# Antibody mutations against a RelE/ParE family toxin

The target is a type II toxin-antitoxin system RelE/ParE family toxin from a Chloroflexota bacterium.

Target sequence: MYAIEEGAEFRGQVFDLHPKRFKQVYLRLSALQLNPRPPDAQMLDENIYRVRVGPYRISYEIDDERRRVRVFLLEVMAEGE

Starting Fv, with the heavy chain (HC) and light chain (LC) each numbered sequentially: VH: EVKLEESGGGLVQPGGSMKLSCAASGFTFSTSWMDWVRQSPEKGLEWVAEIGKNGGIIAIHYAESVKGRFTVSRDDSKSSVYLQMNSLRAEDTGIYYCSGSNGDYWGQGTLVTVSA VL: QVVLTQSPGIMSASPGEKVTITCSASSSVSYFYWFQQKPGTSPKLWIYSKSILASGVPARFRGSGSGTSYSLTISRMEAEDAATYYCQQSSNGTYTFGGGTKLEIK

The predicted pose of the binder on its target:
């Protein structure tokens, strides 16, 4: 099981979320602890992945040596943009 | 708001000992990886030690230059990280920073001067 | 242990000039970062995950590289970009920093 570390940028971004969206985001983070490379994850670079959560996407770095997922960015995405 | 605050620096003679502290707040400390990084004019930034958890077990790594002389520890109940420095040398002189989340959070640093 | 060699050690650039700072690794690395530091302040994570800009970093910055060769590029130098930049890598439980590049404004 991987530990989740929240980067400063990500923490600031989740602070502004509606409570239901906040819960949705953190449920996805809990899933990443069990499997940091889910089938729908997009690889952005070596060890860098992104997943979608509703209207958002979450970017993170996997450190397999430390069994750590460092979540560094939350973005609002608009489909068709 | 995340805060990291180092303390315990000062002047010490070669061969002496000193203990640094880092008090943390504003994030989940108990699962976080924490680092000590020092800086001097001669060497720039130099990583010193890390302490974290791998599968719930304390994991510690040291730079070769300090291995055997420095000991990093943590107290999760106080959200604090410590660096015990023994057998200090002139080359250990510098500003010592506490850092979290692989350099995403930094304290202001505490100055350690090792001088005869 | 992986040694990071930054080049140049010090440089000057005029406003609007393109700046490139390089960092060469003695062996291939998987975790690579850039830090910015201004006098009297703590370092700031500037570019992480090789190419991802940290919050508040202007879009004129770009990180790139892989394996043993990495670079930080500023497309158009601004006075506020004057700082010391450090590269950092992580491997086998240890971190190393490059020696730093002091970037000055002309």

Every structure and binding effect here is a model's prediction, plausible perhaps, but never measured.

## 1. HC Phe27Leu

What does a smaller hydrophobic residue do at this CDR-H1 position?

Predicted affinity rises. Phe27 only grazes target Arg11, and Leu27 makes no lasting contact, so the benefit is probably indirect. In CDR-H3, HC Ser101, Asn102 and Tyr105 gain hydrogen bonds to target Glu5, Arg70 and Gly7 respectively, while HC Asp104 loses its bond to Ala8. Leu27 enters the baseline.

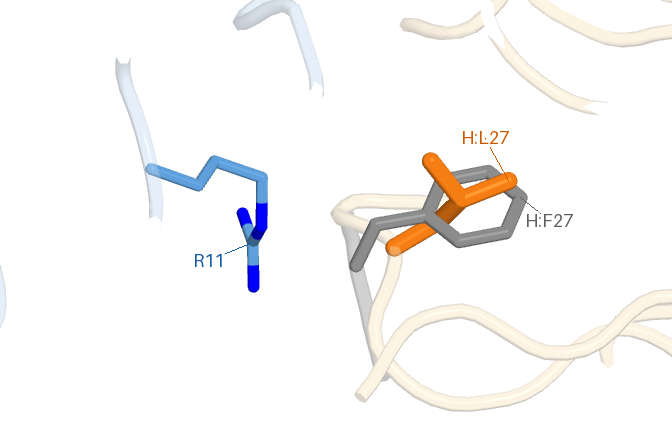
HC Phe27Leu near target Arg11, with the old side chain gray, the new one orange and target residues blue. The close-ups each come from a single predicted structure, whose polar contacts are dashed; only those that persist from model to model count as bonds in the text.

## 2. HC Asn102Phe

How does the baseline respond to an aromatic ring in CDR-H3?

Predicted affinity falls sharply. The backbone of Asn102 hydrogen-bonds to target Arg70, but with phenylalanine the model finds no convincing complex. The ring may be hard to accommodate in the loop's present surroundings. The baseline stands.

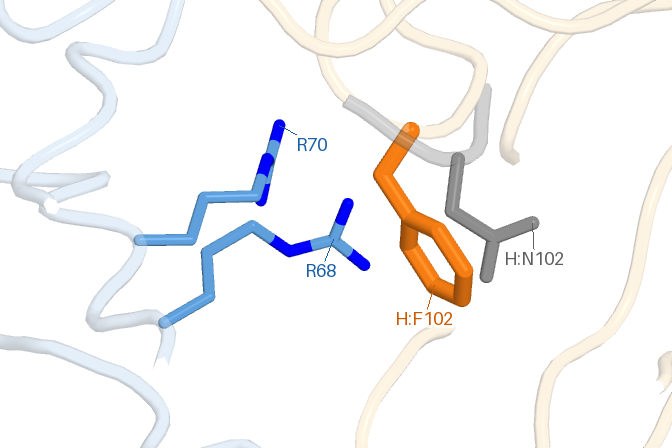
HC Asn102Phe with target Arg68 and Arg70.

## 3. HC Glu50Val + LC Ser49Gly + LC Lys50Glu

What follows from removing one charge, reversing another and trimming a serine?

The result is a steep fall in predicted affinity, with no reliable binding mode. In the baseline, HC Glu50 forms a salt bridge with target Arg66, LC Ser49 bonds to the Glu46 backbone and touches Ile48, and LC Lys50 lies against Asp45. Valine cannot keep the bridge, and glutamate near Asp45 invites repulsion. Either could hurt, but their effects cannot be separated. The variant is dropped.

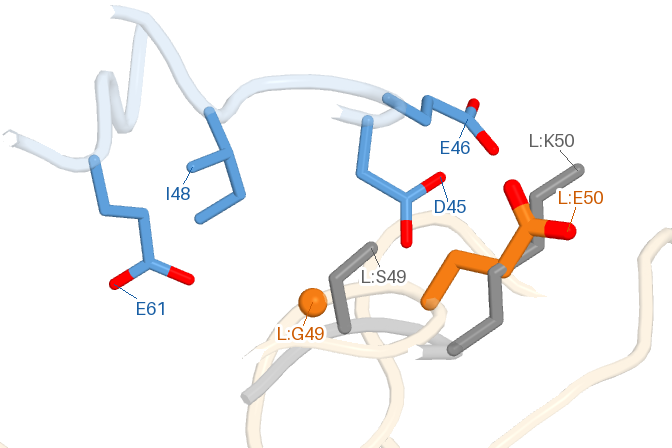
LC Ser49Gly + LC Lys50Glu, laid onto the earlier design's pose, with target Asp45, Glu46, Ile48 and Glu61.

## 4. HC Trp33Glu + LC Tyr33Lys + LC Ser49Asn

How do two aromatic-to-charged swaps and a CDR-L2 asparagine fare?

Predicted affinity falls far, and the model cannot place the antibody with confidence. HC Trp33 normally covers target Glu5, Arg66 and Arg68, while LC Tyr33 hydrogen-bonds to Glu61. The new charges look complementary to the arginines and Glu61, but may poorly replace broad ring surfaces. LC Ser49 changes too, so the blame is unassigned. Nothing is kept.

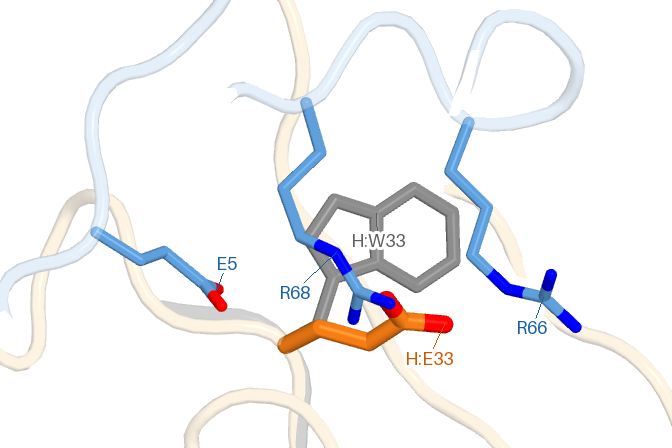
HC Trp33Glu, laid onto the earlier design's pose, with target Glu5, Arg66 and Arg68.

## 5. HC Tyr105Lys + LC Ser90Glu + LC Gly93His

What happens when both CDR3 loops change together?

Predicted affinity drops heavily, leaving no trustworthy complex. HC Tyr105 has hydrogen bonds to the target backbone from Glu6 to Ala8, LC Ser90 bonds to Arg66, and the LC Gly93 backbone bonds to Glu65. Lysine lacks tyrosine's ring and hydroxyl, and the larger LC residues may crowd the target loop, though no single cause is isolated. The baseline remains.

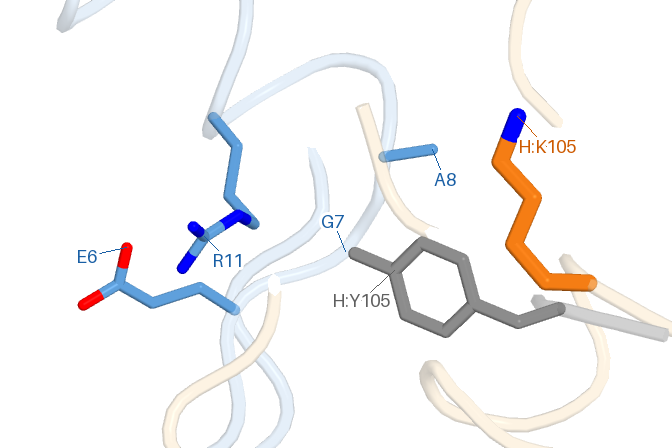
HC Tyr105Lys, laid onto the earlier design's pose, with target Glu6, Gly7, Ala8 and Arg11.

## 6. LC Ser90Leu

What does leucine alone do at this CDR-L3 position?

It causes a large fall in predicted affinity, and the binding mode becomes uncertain. Leucine is bulkier than serine and cannot reproduce its hydrogen bond to target Arg66. A small hydroxyl side chain seems to suit this spot, which would also fit variant 5. Ser90 stays.

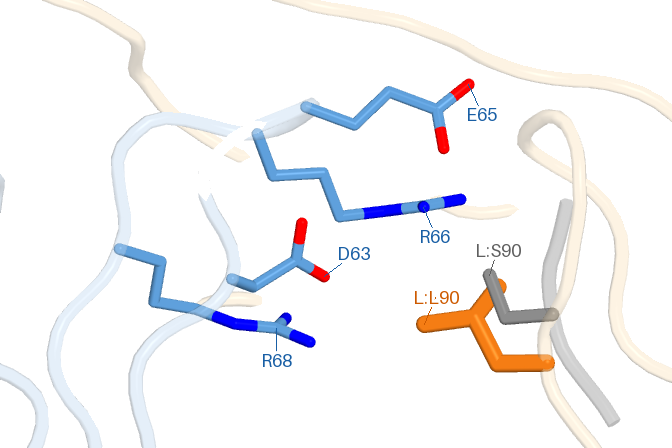
LC Ser90Leu with target Asp63, Glu65, Arg66 and Arg68.

## 7. LC Gly93Leu

And what does leucine do three positions along?

Here predicted affinity rises. The backbone hydrogen bond to target Glu65 survives, and the new side chain rests against Glu65 and Arg66. Both have hydrocarbon stems beneath their charged tips, which probably give leucine a surface to cover. Bulk alone therefore seems acceptable here, despite the histidine in variant 5. Leu93 joins the baseline.

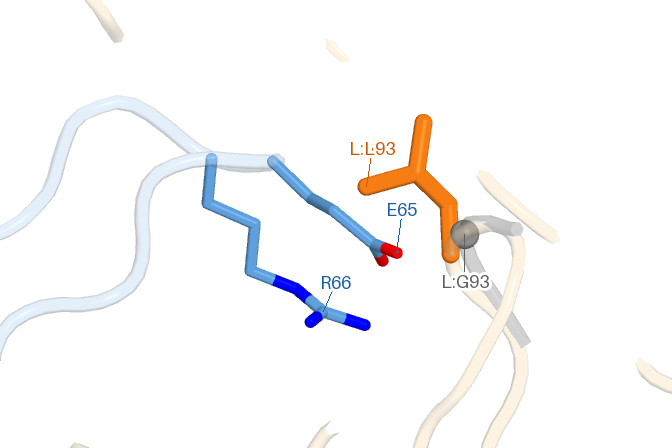
LC Gly93Leu with target Glu65 and Arg66.

## 8. HC Asn102Phe

How does this mutation behave with LC Leu93 in place?

Predicted affinity falls, though less severely than in variant 2. Asn102 now only brushes target Arg70, whereas phenylalanine lies against Glu5, Arg68 and Arg70. However, HC Tyr105 loses its hydrogen bonds to the Glu6 and Gly7 backbone. The ring may cost its neighbors more than it contributes, and the baseline keeps Asn102.

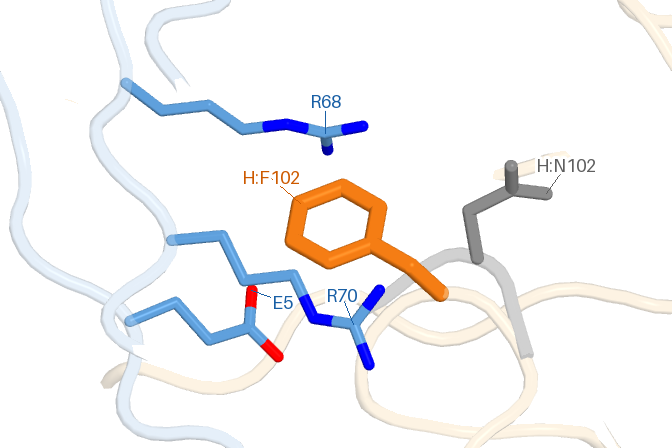
HC Asn102Phe with target Glu5, Arg68 and Arg70.

## 9. HC Asp104Tyr

What comes of trading a CDR-H3 acid for tyrosine?

Predicted affinity is essentially unchanged. Asp104 touches target Gly7, while tyrosine touches Ala8. HC Thr28 gains a hydrogen bond to Arg11, but HC Ser101 loses bonds to Glu5 and Arg70, and HC Tyr105 its bond to Glu6. Gains and losses apparently cancel, and the baseline holds.

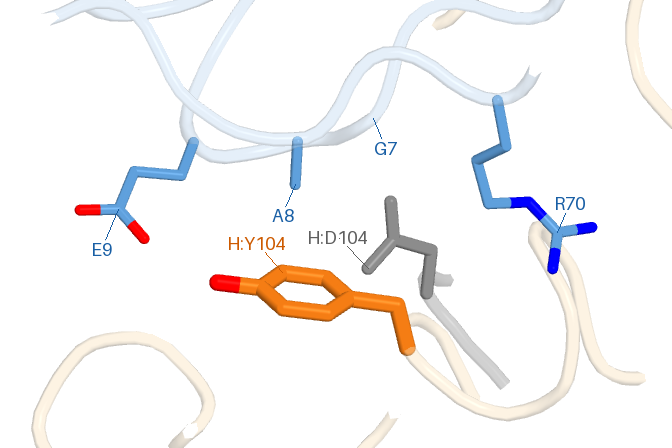
HC Asp104Tyr with target Gly7, Ala8, Glu9 and Arg70.

## 10. HC Thr28Asp

What is the effect of a negative charge in CDR-H1?

Predicted affinity falls. Thr28 has no persistent target contact, and aspartate only skims Arg11 without forming a salt bridge. The contacts offer no clear explanation for the decline. Thr28 is retained.

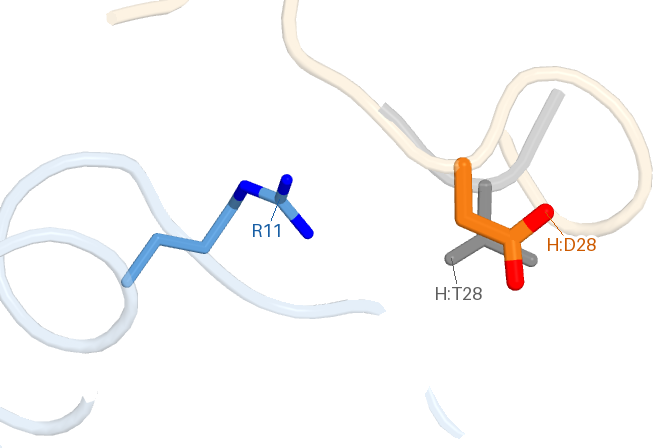
HC Thr28Asp near target Arg11.

## 11. HC Thr28Asp + HC Asn102Phe + HC Asp104Tyr

What do the previous three mutations do together?

Predicted affinity rises, although none helps this baseline alone. Asp28 now forms a salt bridge with target Arg11, and Phe102 spreads across Glu5 to Gly7 and Arg70 to Phe72. Tyr104 has no steady contact. HC Glu50 gains a salt bridge to Arg68, while HC Gly26 and Ser101 lose hydrogen bonds. The mutations probably allow a joint resettling of the loops, which their separate effects would not suggest. All three are carried forward.

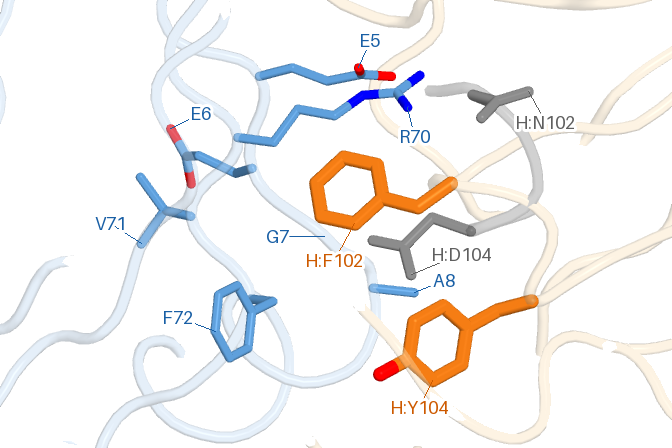
HC Asn102Phe + HC Asp104Tyr with target Glu5, Glu6, Gly7, Ala8, Arg70, Val71 and Phe72.

## 12. HC Phe102Val + LC Tyr31Phe + LC Ser55His

How does the new baseline take these changes in CDR-H3, CDR-L1 and CDR-L2?

There is a large fall in predicted affinity. Of the broad patch under HC Phe102, valine reaches only target Arg70. LC Phe31 lacks tyrosine's hydrogen bond to the Ile62 backbone, LC His55 still touches Glu9, and the bridge from HC Glu50 to Arg68 disappears. The shrunken contact at HC 102 is a plausible cause, though not an isolated one. The variant is discarded.

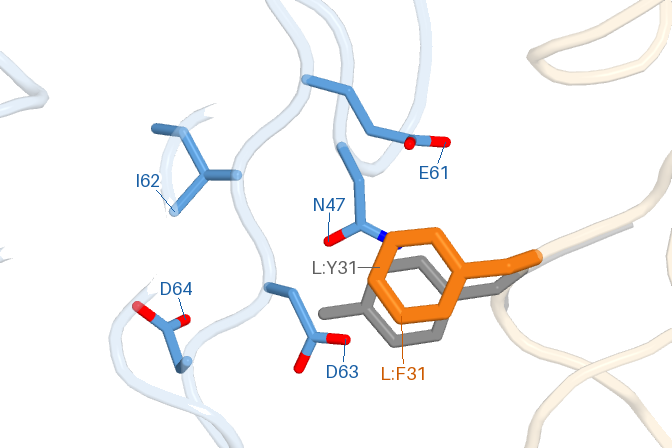
LC Tyr31Phe with target Asn47, Glu61, Ile62, Asp63 and Asp64.

## 13. HC Asn54Val + LC Tyr31Ser + LC Ser49Met

What results from two hydrophobic substitutions and the removal of a ring?

Predicted affinity rises. In CDR-H2, Val54 keeps the contact with target Ala3 but gives up a hydrogen bond to the Arg67 backbone. LC Ser31 abandons most of tyrosine's contacts, only grazing Glu61. LC Met49 trades serine's Ile48 contact and Glu61 hydrogen bond for a place against Glu61 and Phe72, and LC Lys50 gains a salt bridge to Asp45. Flexible, nonpolar methionine plausibly suits Phe72, but the credit belongs to the set, which becomes the baseline.

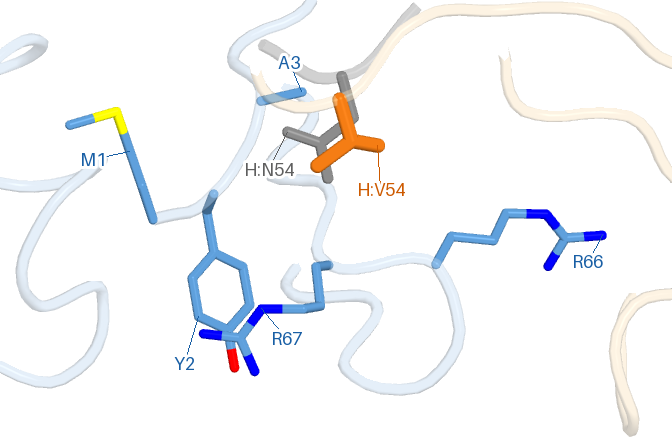
HC Asn54Val with target Met1, Tyr2, Ala3, Arg66 and Arg67.

## 14. LC Ser31Asn

What does a somewhat longer polar side chain do here?

Predicted affinity falls. Asparagine turns serine's marginal contact with target Glu61 into a hydrogen bond, and LC Ser30 and Tyr33 gain bonds to Asn47 and Glu61 respectively. Meanwhile, LC Ser90 loses its bond to Arg66. That loss may outweigh the additions, consistent with variant 6. Ser31 stays.

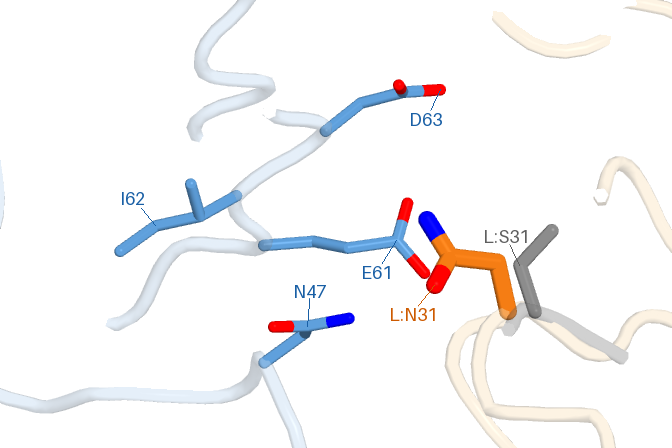
LC Ser31Asn with target Asn47, Glu61, Ile62 and Asp63.

## 15. LC Tyr95Phe

What happens when this CDR-L3 ring has no hydroxyl?

Predicted affinity falls steeply, and no dependable complex emerges. Tyr95 lies against target Arg66 and hydrogen-bonds to Arg68. Phenylalanine preserves the ring but cannot make that bond, so the hydroxyl appears important. The baseline is unchanged.

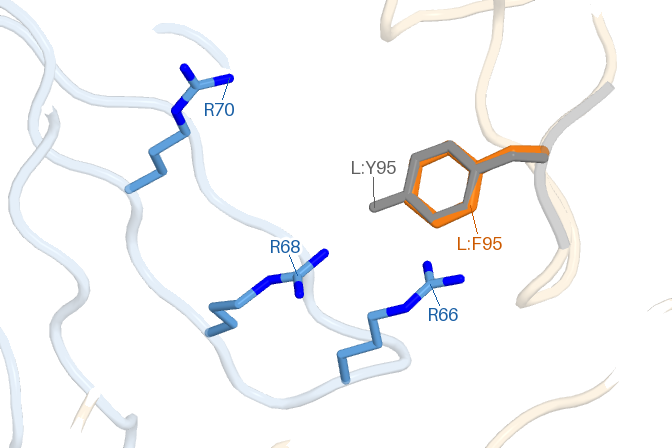
LC Tyr95Phe with target Arg66, Arg68 and Arg70.

## What the predictions favor

Variant 13 is the best design, with a confidently modelled interface and predicted affinity far above the start. It carries HC Phe27Leu + HC Thr28Asp + HC Asn54Val + HC Asn102Phe + HC Asp104Tyr + LC Tyr31Ser + LC Ser49Met + LC Gly93Leu.

Final sequence: VH: EVKLEESGGGLVQPGGSMKLSCAASGLDFSTSWMDWVRQSPEKGLEWVAEIGKVGGIIAIHYAESVKGRFTVSRDDSKSSVYLQMNSLRAEDTGIYYCSGSFGYYWGQGTLVTVSA VL: QVVLTQSPGIMSASPGEKVTITCSASSSVSSFYWFQQKPGTSPKLWIYMKSILASGVPARFRGSGSGTSYSLTISRMEAEDAATYYCQQSSNLTYTFGGGTKLEIK

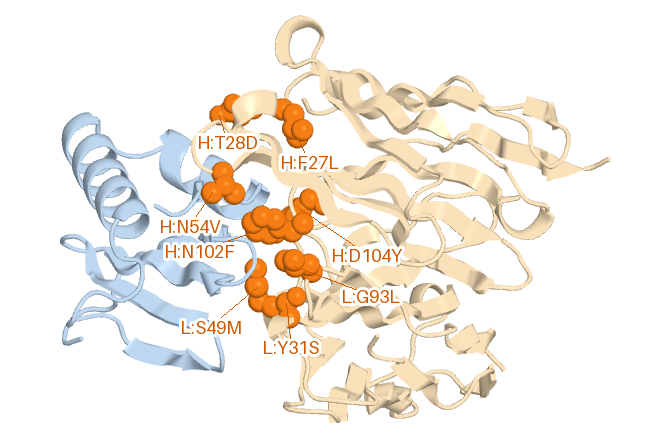
The final complex, with the target pale blue, the binder pale orange and side chains that differ from the start as orange spheres.

Around target Glu65, Arg66 and Arg68, the predictions favor hydroxyls at LC Ser90 and Tyr95 and nonpolar cover from LC Leu93. Single mutations support these choices. An acid at HC Glu50 and a broad ring at HC Trp33 complete the patch, though both are tested only in groups.

Along target Glu5 to Ala8, Arg70 and Phe72, the favored side chains are aromatic or hydrophobic: HC Phe102, Tyr104 and Tyr105, and LC Tyr48 and Met49. At the edges, HC Asp28 and LC Lys50 supply opposite charges for target Arg11 and Asp45.

The predictions argue against removing the hydroxyls near Arg66 and Arg68, swapping interface rings for charges, and adding hydrogen bonds near Glu61 at the expense of the one to Arg66. They favor HC Asp28 and Phe102 only as a set with HC Tyr104.